# Side chains at the interface of a minibinder and Vibrio enterobactin synthase component D

The surface that this binder covered on Vibrio enterobactin synthase component D was largely helical, with a hydrophobic patch bordered by loops and strands rich in charged residues. The binder was a helical miniprotein of 86 residues. All structures and binding outcomes described here were computational predictions, and none came from an assay.

Target sequence: MNDIFLHSAMQIELGGYTLHLRPFDVARYSPQQPLPYSLTQPDDLLSAVTKRQAEFMAGRVAACDALQAAGVTPQMLSVGKHRAPQWPEGVVGSISHNENLALAVAQYVDNGTLLLGADVESWIDAHSLSLIQTAIADPQEAAILDSLSLSTTQRITTLFSAKESLFKALYPRVRRYLDFQDSRLIFWNEPASYLLLQLTHTAKKYIGDGRIFRVDYQWNEEAVVTLAQLSLAA

Starting binder sequence: MSEEERETIREAERITRDLLRQIQELGGTSNSFIVILFRLFLRLIVERMTQEQMREVLVKVFDELGLRGVDGLINEILSYLYERPI

Backbone model:
Amino acid sequence: MNDIFLHSAMQIELGGYTLHLRPFDVARYSPQQPLPYSLTQPDDLLSAVTKRQAEFMAGRVAACDALQAAGVTPQMLSVGKHRAPQWPEGVVGSISHNENLALAVAQYVDNGTLLLGADVESWIDAHSLSLIQTAIADPQEAAILDSLSLSTTQRITTLFSAKESLFKALYPRVRRYLDFQDSRLIFWNEPASYLLLQLTHTAKKYIGDGRIFRVDYQWNEEAVVTLAQLSLAA
Amino acid sequence: MSEEERETIREAERITRDLLRQIQELGGTSNSFIVILFRLFLRLIVERMTQEQMREVLVKVFDELGLRGVDGLINEILSYLYERPI
């Protein structure tokens, strides 16, 4: 284990997009240390606990990695309503982190509309799985989950992250929080590592009836990474 | 304070109380998953309450249920609800 805050950039491919990862160590964070892209901590972040400061800055470095790969000048992204990052004109992107990994995706969009959301979640503790399933899945979804060969931890953590990714993808159109019941699991392809979420009646007024989001995922020993996407014709 | 605000506060209190009782009946769980559960059950209320109003709800209900030493957990719940980027 290195004794530095921010580790070298890494990349994974998911759903046809490159996700840019930055592992980090909160215990090594300080606000004054030099960061890639000459990023500096915003003044109003100093009131947050160190963990939040570290996660925010690691996420912003990952966002710069994604911007650079997309051909857009790396820059410090400001914070909008609901703490949403404000991407440059023409860019669609998403940022996520858990306790030791930050990630971002960014795509320049010339024509049409792209909705894109990414999320990383550490494996959910076994004692919490039943409460979380009740909050995020209805009985029809539970039937799909029960048909999978995956462990309960894999099913529930992956579905939870997938719905968070969808929420992030929808936010630019919706501009409010959505409930986990505003989408419904309708299909899960275990061999290809993706699932389909369909907007319910409550959510469809923002983006159109019957919209289906593809969510691709990858697992590692500690977490799941998801990417929700939908392209709409110009 | 408007009646709509009072009803929102009461709703947040009911949700918080019910969730904490369920966690206690399960024999507890880790702080990180308590935070996730609060996000799941209070997600829509966040738009209708300030962070300070929600803090007051959490402090009140945790105290009602005899849960002590929870200032760090309450701060983490509030950070997840109000400060985590979307």
């Amino acid at each position: 284990m290195n004794d530095i805050f921010l580790h070298s950039a890494m990349q994974i491919e998911l759903g046809g997009y490159t996700l840019h990862l930055r592992p980090f160590d909160v215990a090594r964070y300080s606000p004054q240390q030099p960061l890639p892209y000459s990023l500096t901590q915003p003044d109003d972040l100093l009131s947050a606990v160190t963990k939040r400061q570290a996660e925010f800055m690691a996420g912003r470095v990952a966002a710069c990695d994604a911007l650079q790969a997309a051909g857009v000048t790396p820059q410090m992204l400001s914070v909008g309503k609901h703490r949403a990052p404000q991407w440059p004109e023409g860019v669609v992107g998403s940022i996520s982190h858990n306790e030791n990994l930050a990630l971002a995706v960014a795509q320049y969009v010339d024509n049409g509309t792209l909705l894109l959301g990414a999320d990383v979640e550490s494996w959910i503790d076994a004692h919490s799985l039943s409460l979380i399933q009740t909050a995020i899945a209805d009985p029809q979804e539970a039937a799909i989950l029960d048909s999978l060969s995956l462990s309960t931890t894999q099913r529930i953590t992956t579905l939870f992250s997938a719905k968070e990714s969808l929420f992030k993808a929808l936010y630019p159109r919706v501009r409010r929080y959505l409930d986990f019941q505003d989408s419904r699991l309708i299909f899960w392809n275990e061999p290809a590592s993706y699932l389909l979420l369909q907007l319910t009646h409550t959510a469809k007024k923002y983006i159109g009836d019957g919209r289906i989001f593809r969510v691709d995922y990858q697992w590692n020993e500690e977490a799941v990474v998801t990417l929700a996407q939908l392209s709409l014709a110009a | 304070m408007s009646e709509e605000e009072r009803e929102t506060i009461r709703e947040a209190e009911r949700i918080t109380r019910d969730l904490l009782r369920q966690i206690q009946e399960l024999g507890g769980t880790s702080n990180s998953f308590i935070v996730i559960l609060f996000r799941l059950f209070l997600r829509l209320i966040v738009e209708r309450m300030t962070q300070e109003q929600m803090r007051e709800v959490l402090v009140k209900v945790f105290d009602e249920l005899g849960l002590r030493g929870v200032d760090g957990l309450i701060n983490e719940i509030l950070s997840y609800l109000y400060e985590r980027p979307i």

At the start, binder helix 2 laid I36, L37, L40 and F41 against target L131, I132, A135, F160 and F180, while its R39 and R43 paired with target E164. Helix 1 touched target L131, and helix 4 and the C-terminal tail reached a region around target R52 and R83. Each round was made from the baseline, meaning the best design so far, and compared with it.

## Round 1: position 82

The substitution was Y to E at position 82, in helix 4, and the modelled interface deteriorated. The tyrosine had only grazed target R83, yet with glutamate the binder could not be placed reliably on the target. So marginal a contact did not explain the result. The starting design remained the baseline.

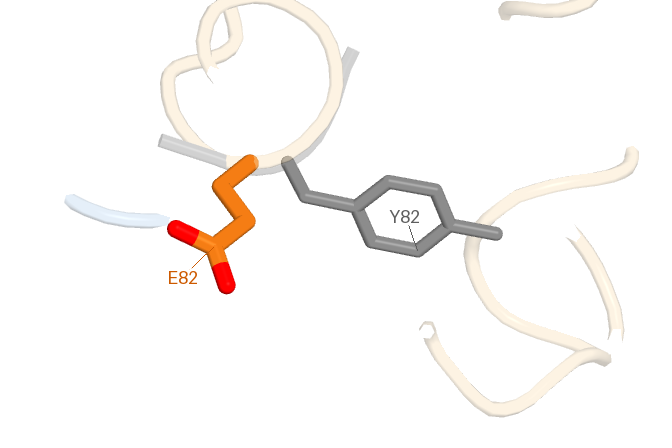
Y to E at position 82, with the old side chain gray and the new one orange; target residues, blue in the close-ups, were too distant to be drawn here. Throughout, dashed lines are the polar contacts of just the one model drawn; the text follows the consensus of the predictions, so the two can differ.

## Round 2: positions 32 and 33

With S to R at position 32 and F to M at position 33, both in helix 2, the modelled interface improved. Serine had made no lasting contact, whereas arginine formed a salt bridge with target E99 and hydrogen bonds to the backbone of target S122 and W123. Methionine kept the ring's contacts with target I124, D125 and S128, though not W123. Nearby, binder T29 and S30 gained hydrogen bonds to target H127 and D125, respectively.

A long cation plausibly suited this acidic rim, but neither substitution was tested alone. Both entered the baseline.

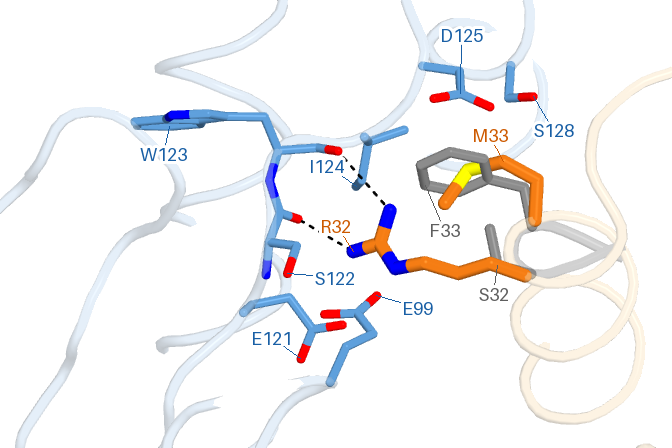
S to R at position 32 and F to M at position 33, with target E99, S122, W123, I124, D125 and S128.

## Round 3: positions 84 and 86

In the tail, R to K at position 84 and I to F at position 86 left the modelled interface about the same. Lysine settled against target H97, which arginine had only brushed. Phenylalanine retained the isoleucine's contacts with target H82, K168, Y171 and Y177 and added target A84. The extra contact brought no evident advantage, and neither substitution was kept.

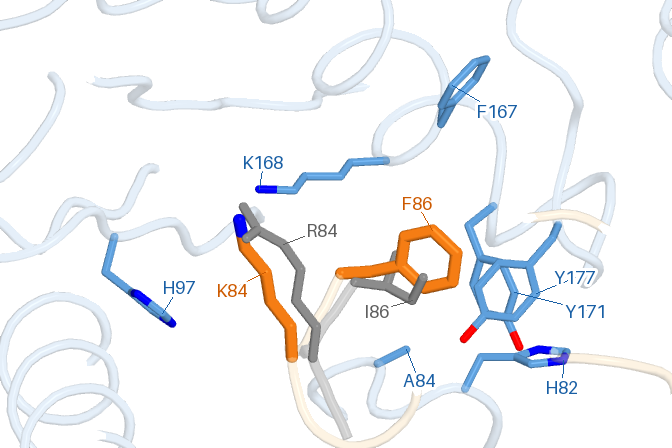
R to K at position 84 and I to F at position 86, among target H82, A84, H97, K168, Y171 and Y177.

## Round 4: position 33

Changing M to D at position 33 made the modelled interface deteriorate. Aspartate hydrogen-bonded to target S128 and the backbone of target D125, but gave up the methionine's contact with target I124 and sat near the D125 carboxylate. Binder T29 also lost its hold on target H127. Repulsion between the acids probably outweighed the new bonds, and methionine stayed.

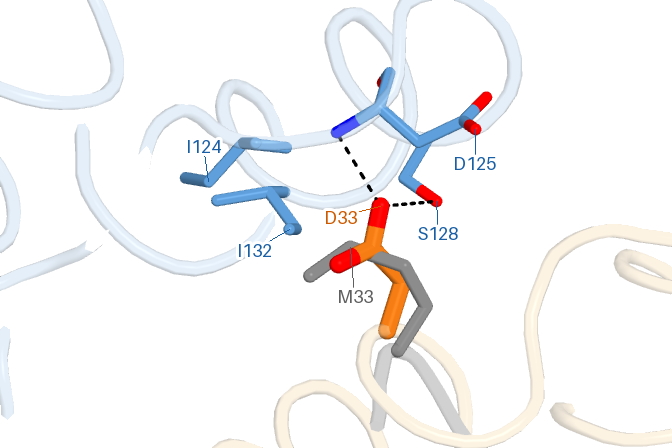
M to D at position 33, beside target I124, D125, S128 and I132.

## Round 5: position 40

After L to I at position 40, in the middle of helix 2, the modelled interface improved. Both isomers lay against target I132, I136, F160 and F180, although isoleucine no longer reached target A135. Binder R32 let go of target S122 and paired with target D125, binder R39 paired with target E121, and binder S79 met target R52.

Branching closer to the backbone may have seated the helix differently on the hydrophobic patch, to the benefit of other residues. I40 was carried forward.

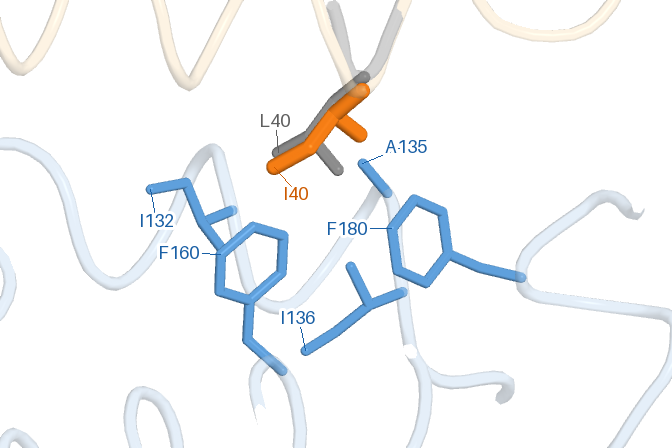
L to I at position 40, against target I132, A135, I136, F160 and F180.

## Round 6: positions 19 and 29

This round combined L to Y at position 19, in helix 1, with T to L at position 29, in the following loop, and the modelled interface was essentially unchanged. Tyrosine lost the leucine's faint contact with target L131. Binder L29 still leaned on target H127 but lacked the threonine's hydrogen bond. The backbone of binder L26 and G27 bonded to that histidine instead, perhaps compensating. The baseline stood.

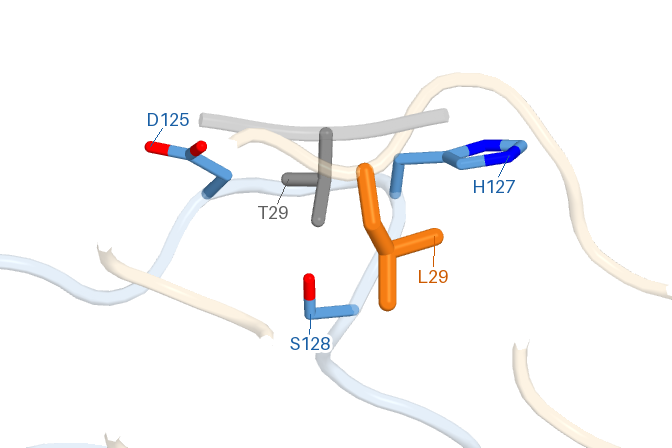
T to L at position 29, near target D125, H127 and S128.

## Round 7: positions 81 and 86

With L to M at position 81, in helix 4, and I to E at position 86, the modelled interface held roughly level. Neither residue at position 81 engaged the target much. At the terminus, glutamate gave up contacts with target H82, A84, Y171 and Y177 and formed a salt bridge with target K168, while approaching the like charge of target D119. Gains and losses appeared to cancel, and the pair was set aside.

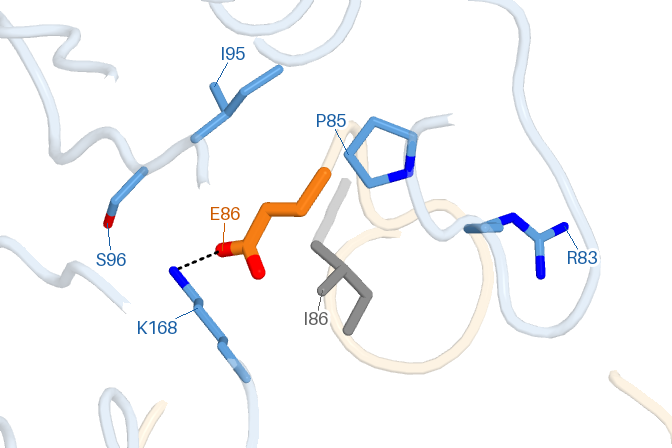
I to E at position 86, with the old binder laid onto the new pose, near target R83, P85, I95, S96 and K168.

## Round 8: positions 27 and 33

The substitutions were G to D at position 27, in the loop after helix 1, and M to S at position 33. Together they improved the modelled interface. Binder D27 bonded through its backbone to target H127, where glycine had made no steady contact. Serine replaced the methionine's packing against target I124 and D125 with hydrogen bonds to target D125 and S128. Binder R32 switched from target E99 and D125 to E121, which binder R39 released.

Unlike aspartate, serine could bond here without bringing a negative charge, a possible advantage that the paired change could not isolate. Both were kept.

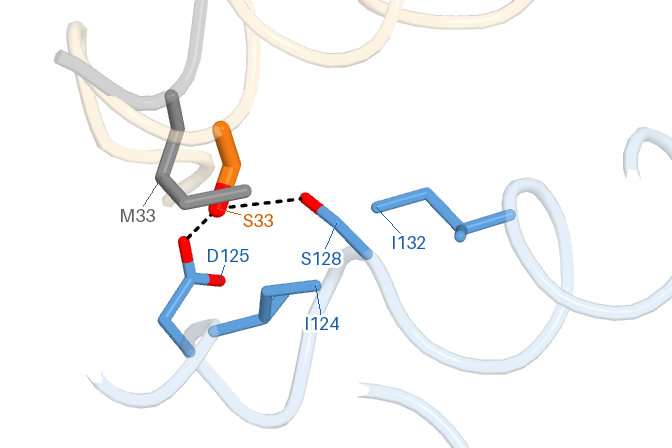
M to S at position 33, beside target I124, D125, S128 and I132.

## Round 9: positions 28 and 36

Next came G to I at position 28 and I to L at position 36, and the modelled interface improved. In the loop, isoleucine exchanged the glycine's backbone hydrogen bond to target H127 for packing against target H127 and S128. In helix 2, leucine kept target I124 and F160 and also reached I132. Binder L26 and F41 closed onto target L131, while binder S30 and R32 lost some polar contacts.

Fuller nonpolar coverage was a likely reason, with the credit unresolved between the two. This became the baseline.

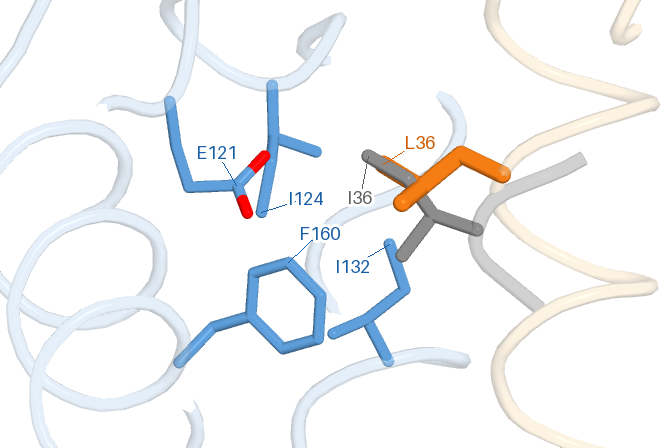
I to L at position 36, with target E121, I124, I132 and F160.

## Round 10: position 28

On going from I to M at position 28, the modelled interface deteriorated. Methionine only skimmed target H127 and S128, on which isoleucine had rested. Binder D27 lost its bond to target H127, and binder L26 left target L131. The branched, less flexible isoleucine may have braced the whole loop, and it was retained.

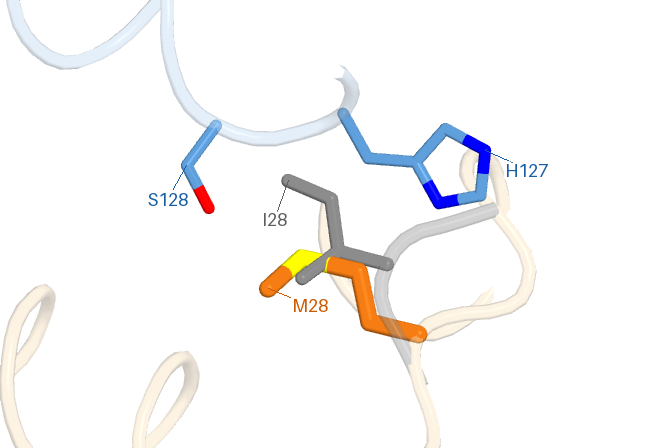
I to M at position 28, next to target H127 and S128.

## Round 11: position 80

A single substitution in helix 4, Y to D at position 80, improved the modelled interface. Tyrosine had hydrogen-bonded to target E55, whereas aspartate formed a salt bridge with target R52. The backbone of binder L81 and Y82 gained hydrogen bonds to target R83, and binder R32 regained target E99, although salt bridges to target K51 and E121 were lost. A short acid seemed to suit this arginine-bearing region, and D80 joined the baseline.

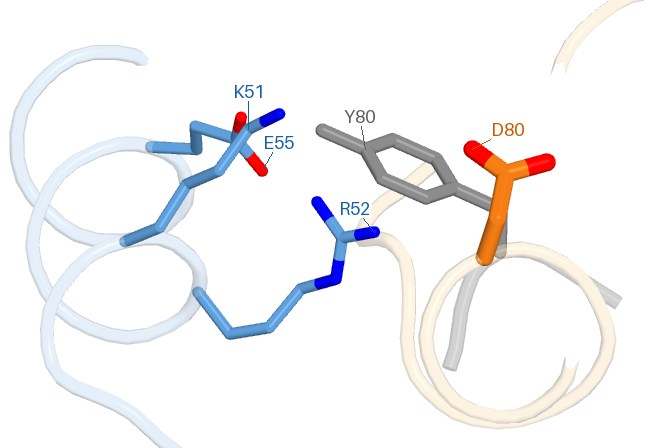
Y to D at position 80, with target K51, R52 and E55.

## Round 12: position 37

With L to W at position 37, in helix 2, the modelled interface deteriorated. Leucine had rested on target L131 and I132. Tryptophan kept the former and hydrogen-bonded to target S128, but lost I132. Binder L26, D27 and I28 lost contacts with target L131, H127 and S128, respectively, suggesting that the bulky indole displaced the adjoining loop. Leucine stayed.

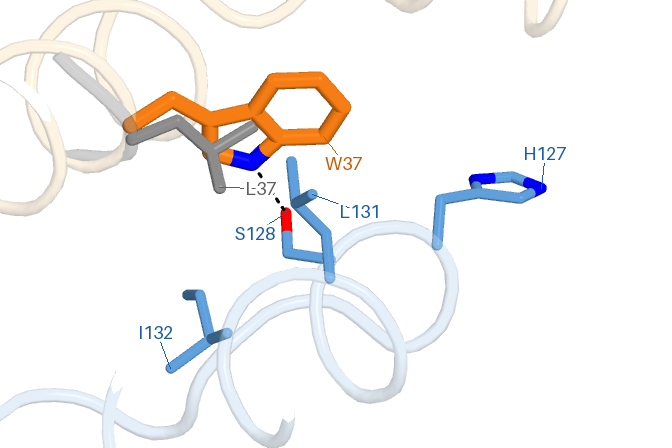
L to W at position 37, among target H127, S128, L131 and I132.

## Round 13: positions 27 and 83

Pairing D to G at position 27 with E to M at position 83 made no appreciable difference to the modelled interface. Glycine lost the backbone bond to target H127. At the end of helix 4, methionine lay against target R52 and bonded through its backbone to target R83, both of which glutamate had scarcely reached. One change may have offset the other, and the baseline kept D27 and E83.

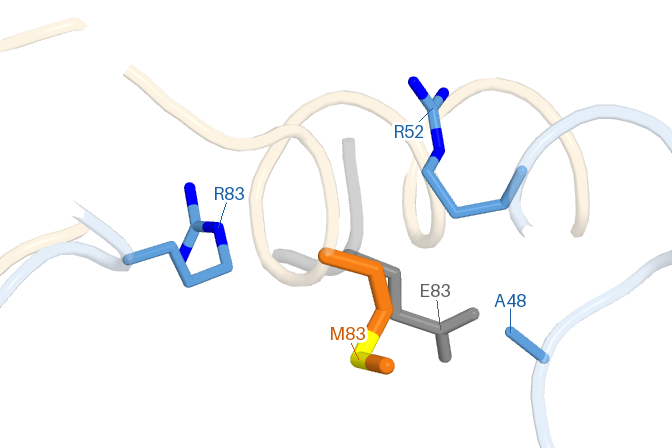
E to M at position 83, near target A48, R52 and R83.

## Round 14: positions 44 and 85

After L to M at position 44 and P to K at position 85, the modelled interface stayed much as it was. In helix 2, methionine covered target Y177, L178 and D179 just as leucine had. In the tail, lysine kept the proline's contact with target F56 but traded target E55 and H97 for V79 and R83. The tail apparently had an alternative arrangement of similar merit. Neither substitution was adopted.

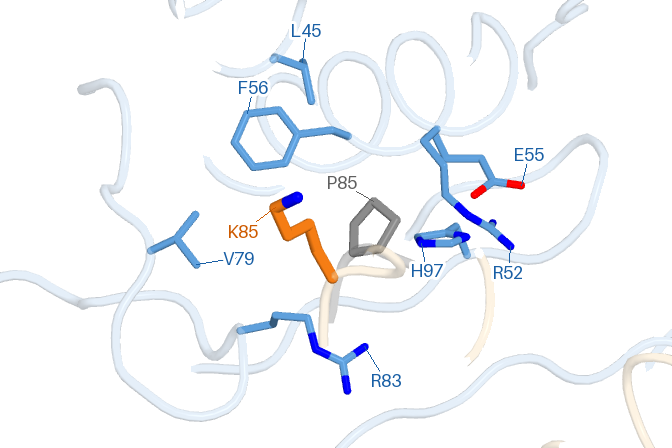
P to K at position 85, with target E55, F56, V79, R83 and H97.

## Round 15: positions 28 and 39

The changes were I to V at position 28 and R to L at position 39, in helix 2, and the modelled interface deteriorated. The shorter valine kept target H127 but lost S128. Binder R39 had been only loosely associated with target E121, and leucine found no steady partner. Farther away, binder L81 and Y82 lost their bonds to target R83.

Either reduced loop packing or removal of a cation near target acids could have been responsible. The baseline was retained.

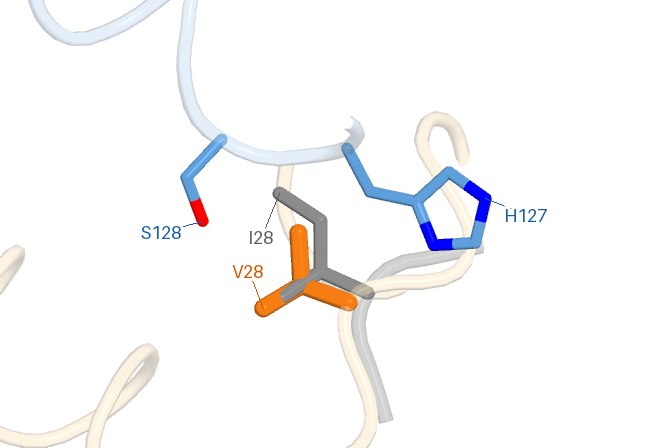
I to V at position 28, next to target H127 and S128.

## Round 16: position 85

Changing P to D at position 85 left the modelled interface about level. Aspartate stayed against target F56 and formed a salt bridge with target R83, giving up the proline's contacts with target E55 and H97. Meanwhile binder D80 lost its salt bridge to target R52, so one ion pair may simply have replaced another. Proline was kept.

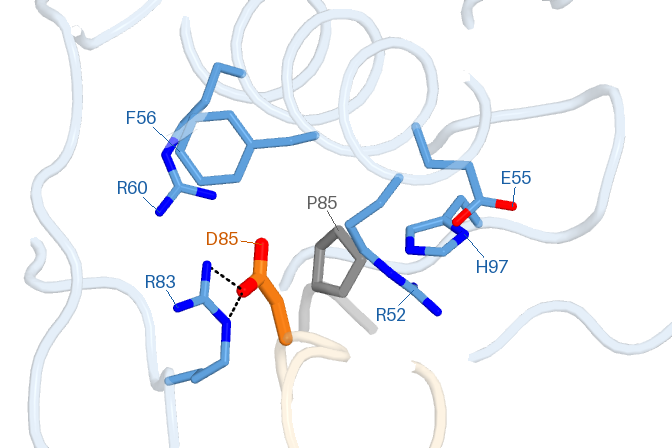
P to D at position 85, with target R52, E55, F56, R60, R83 and H97.

## What the predictions favored

The best design was the baseline set in round 11, which differed from the start by D27, I28, R32, S33, L36, I40 and D80. Its modelled interface was far better than the starting one and was predicted with confidence.

Final binder sequence: MSEEERETIREAERITRDLLRQIQELDITSNRSIVLLFRIFLRLIVERMTQEQMREVLVKVFDELGLRGVDGLINEILSDLYERPI

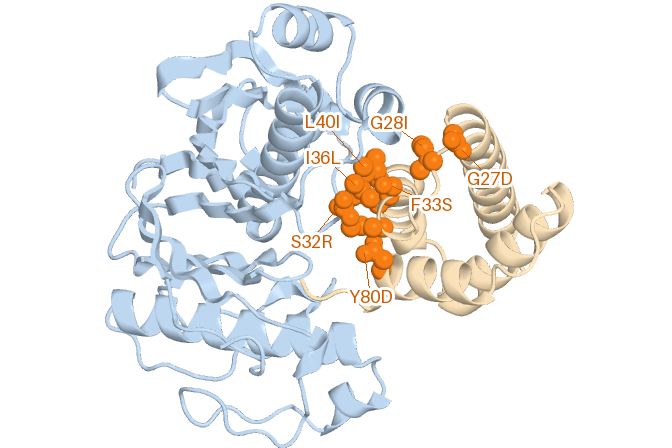
The whole final complex, with the target pale blue, the binder pale orange and the side chains that differ from the start as orange spheres.

The predictions favored a helix presenting medium-sized aliphatic side chains, binder L36, L37 and I40, to the patch formed by target I124, L131, I132, F160 and F180, with binder L26 and F41 alongside. Farther along, binder R43 paired with target E164, and binder L44 and E47 met the loop around target Y177. Of these, L26, F41, R43 and E47 were never varied, so their importance rested on contacts alone.

At the rim, the favored binder had isoleucine at position 28 against target H127 and S128, arginine at position 32 facing target E99, and an uncharged residue at position 33, although the serine's hydrogen bonds did not persist in the final model. On helix 4, aspartate at position 80 complemented target R52, while the neighboring backbone engaged target R83. The tail accepted quite different side chains without net gain.

The predictions argued against an acid at binder position 33, beside target D125, and against tryptophan at 37, glutamate at 82, methionine at 28, and valine at 28 combined with leucine at 39.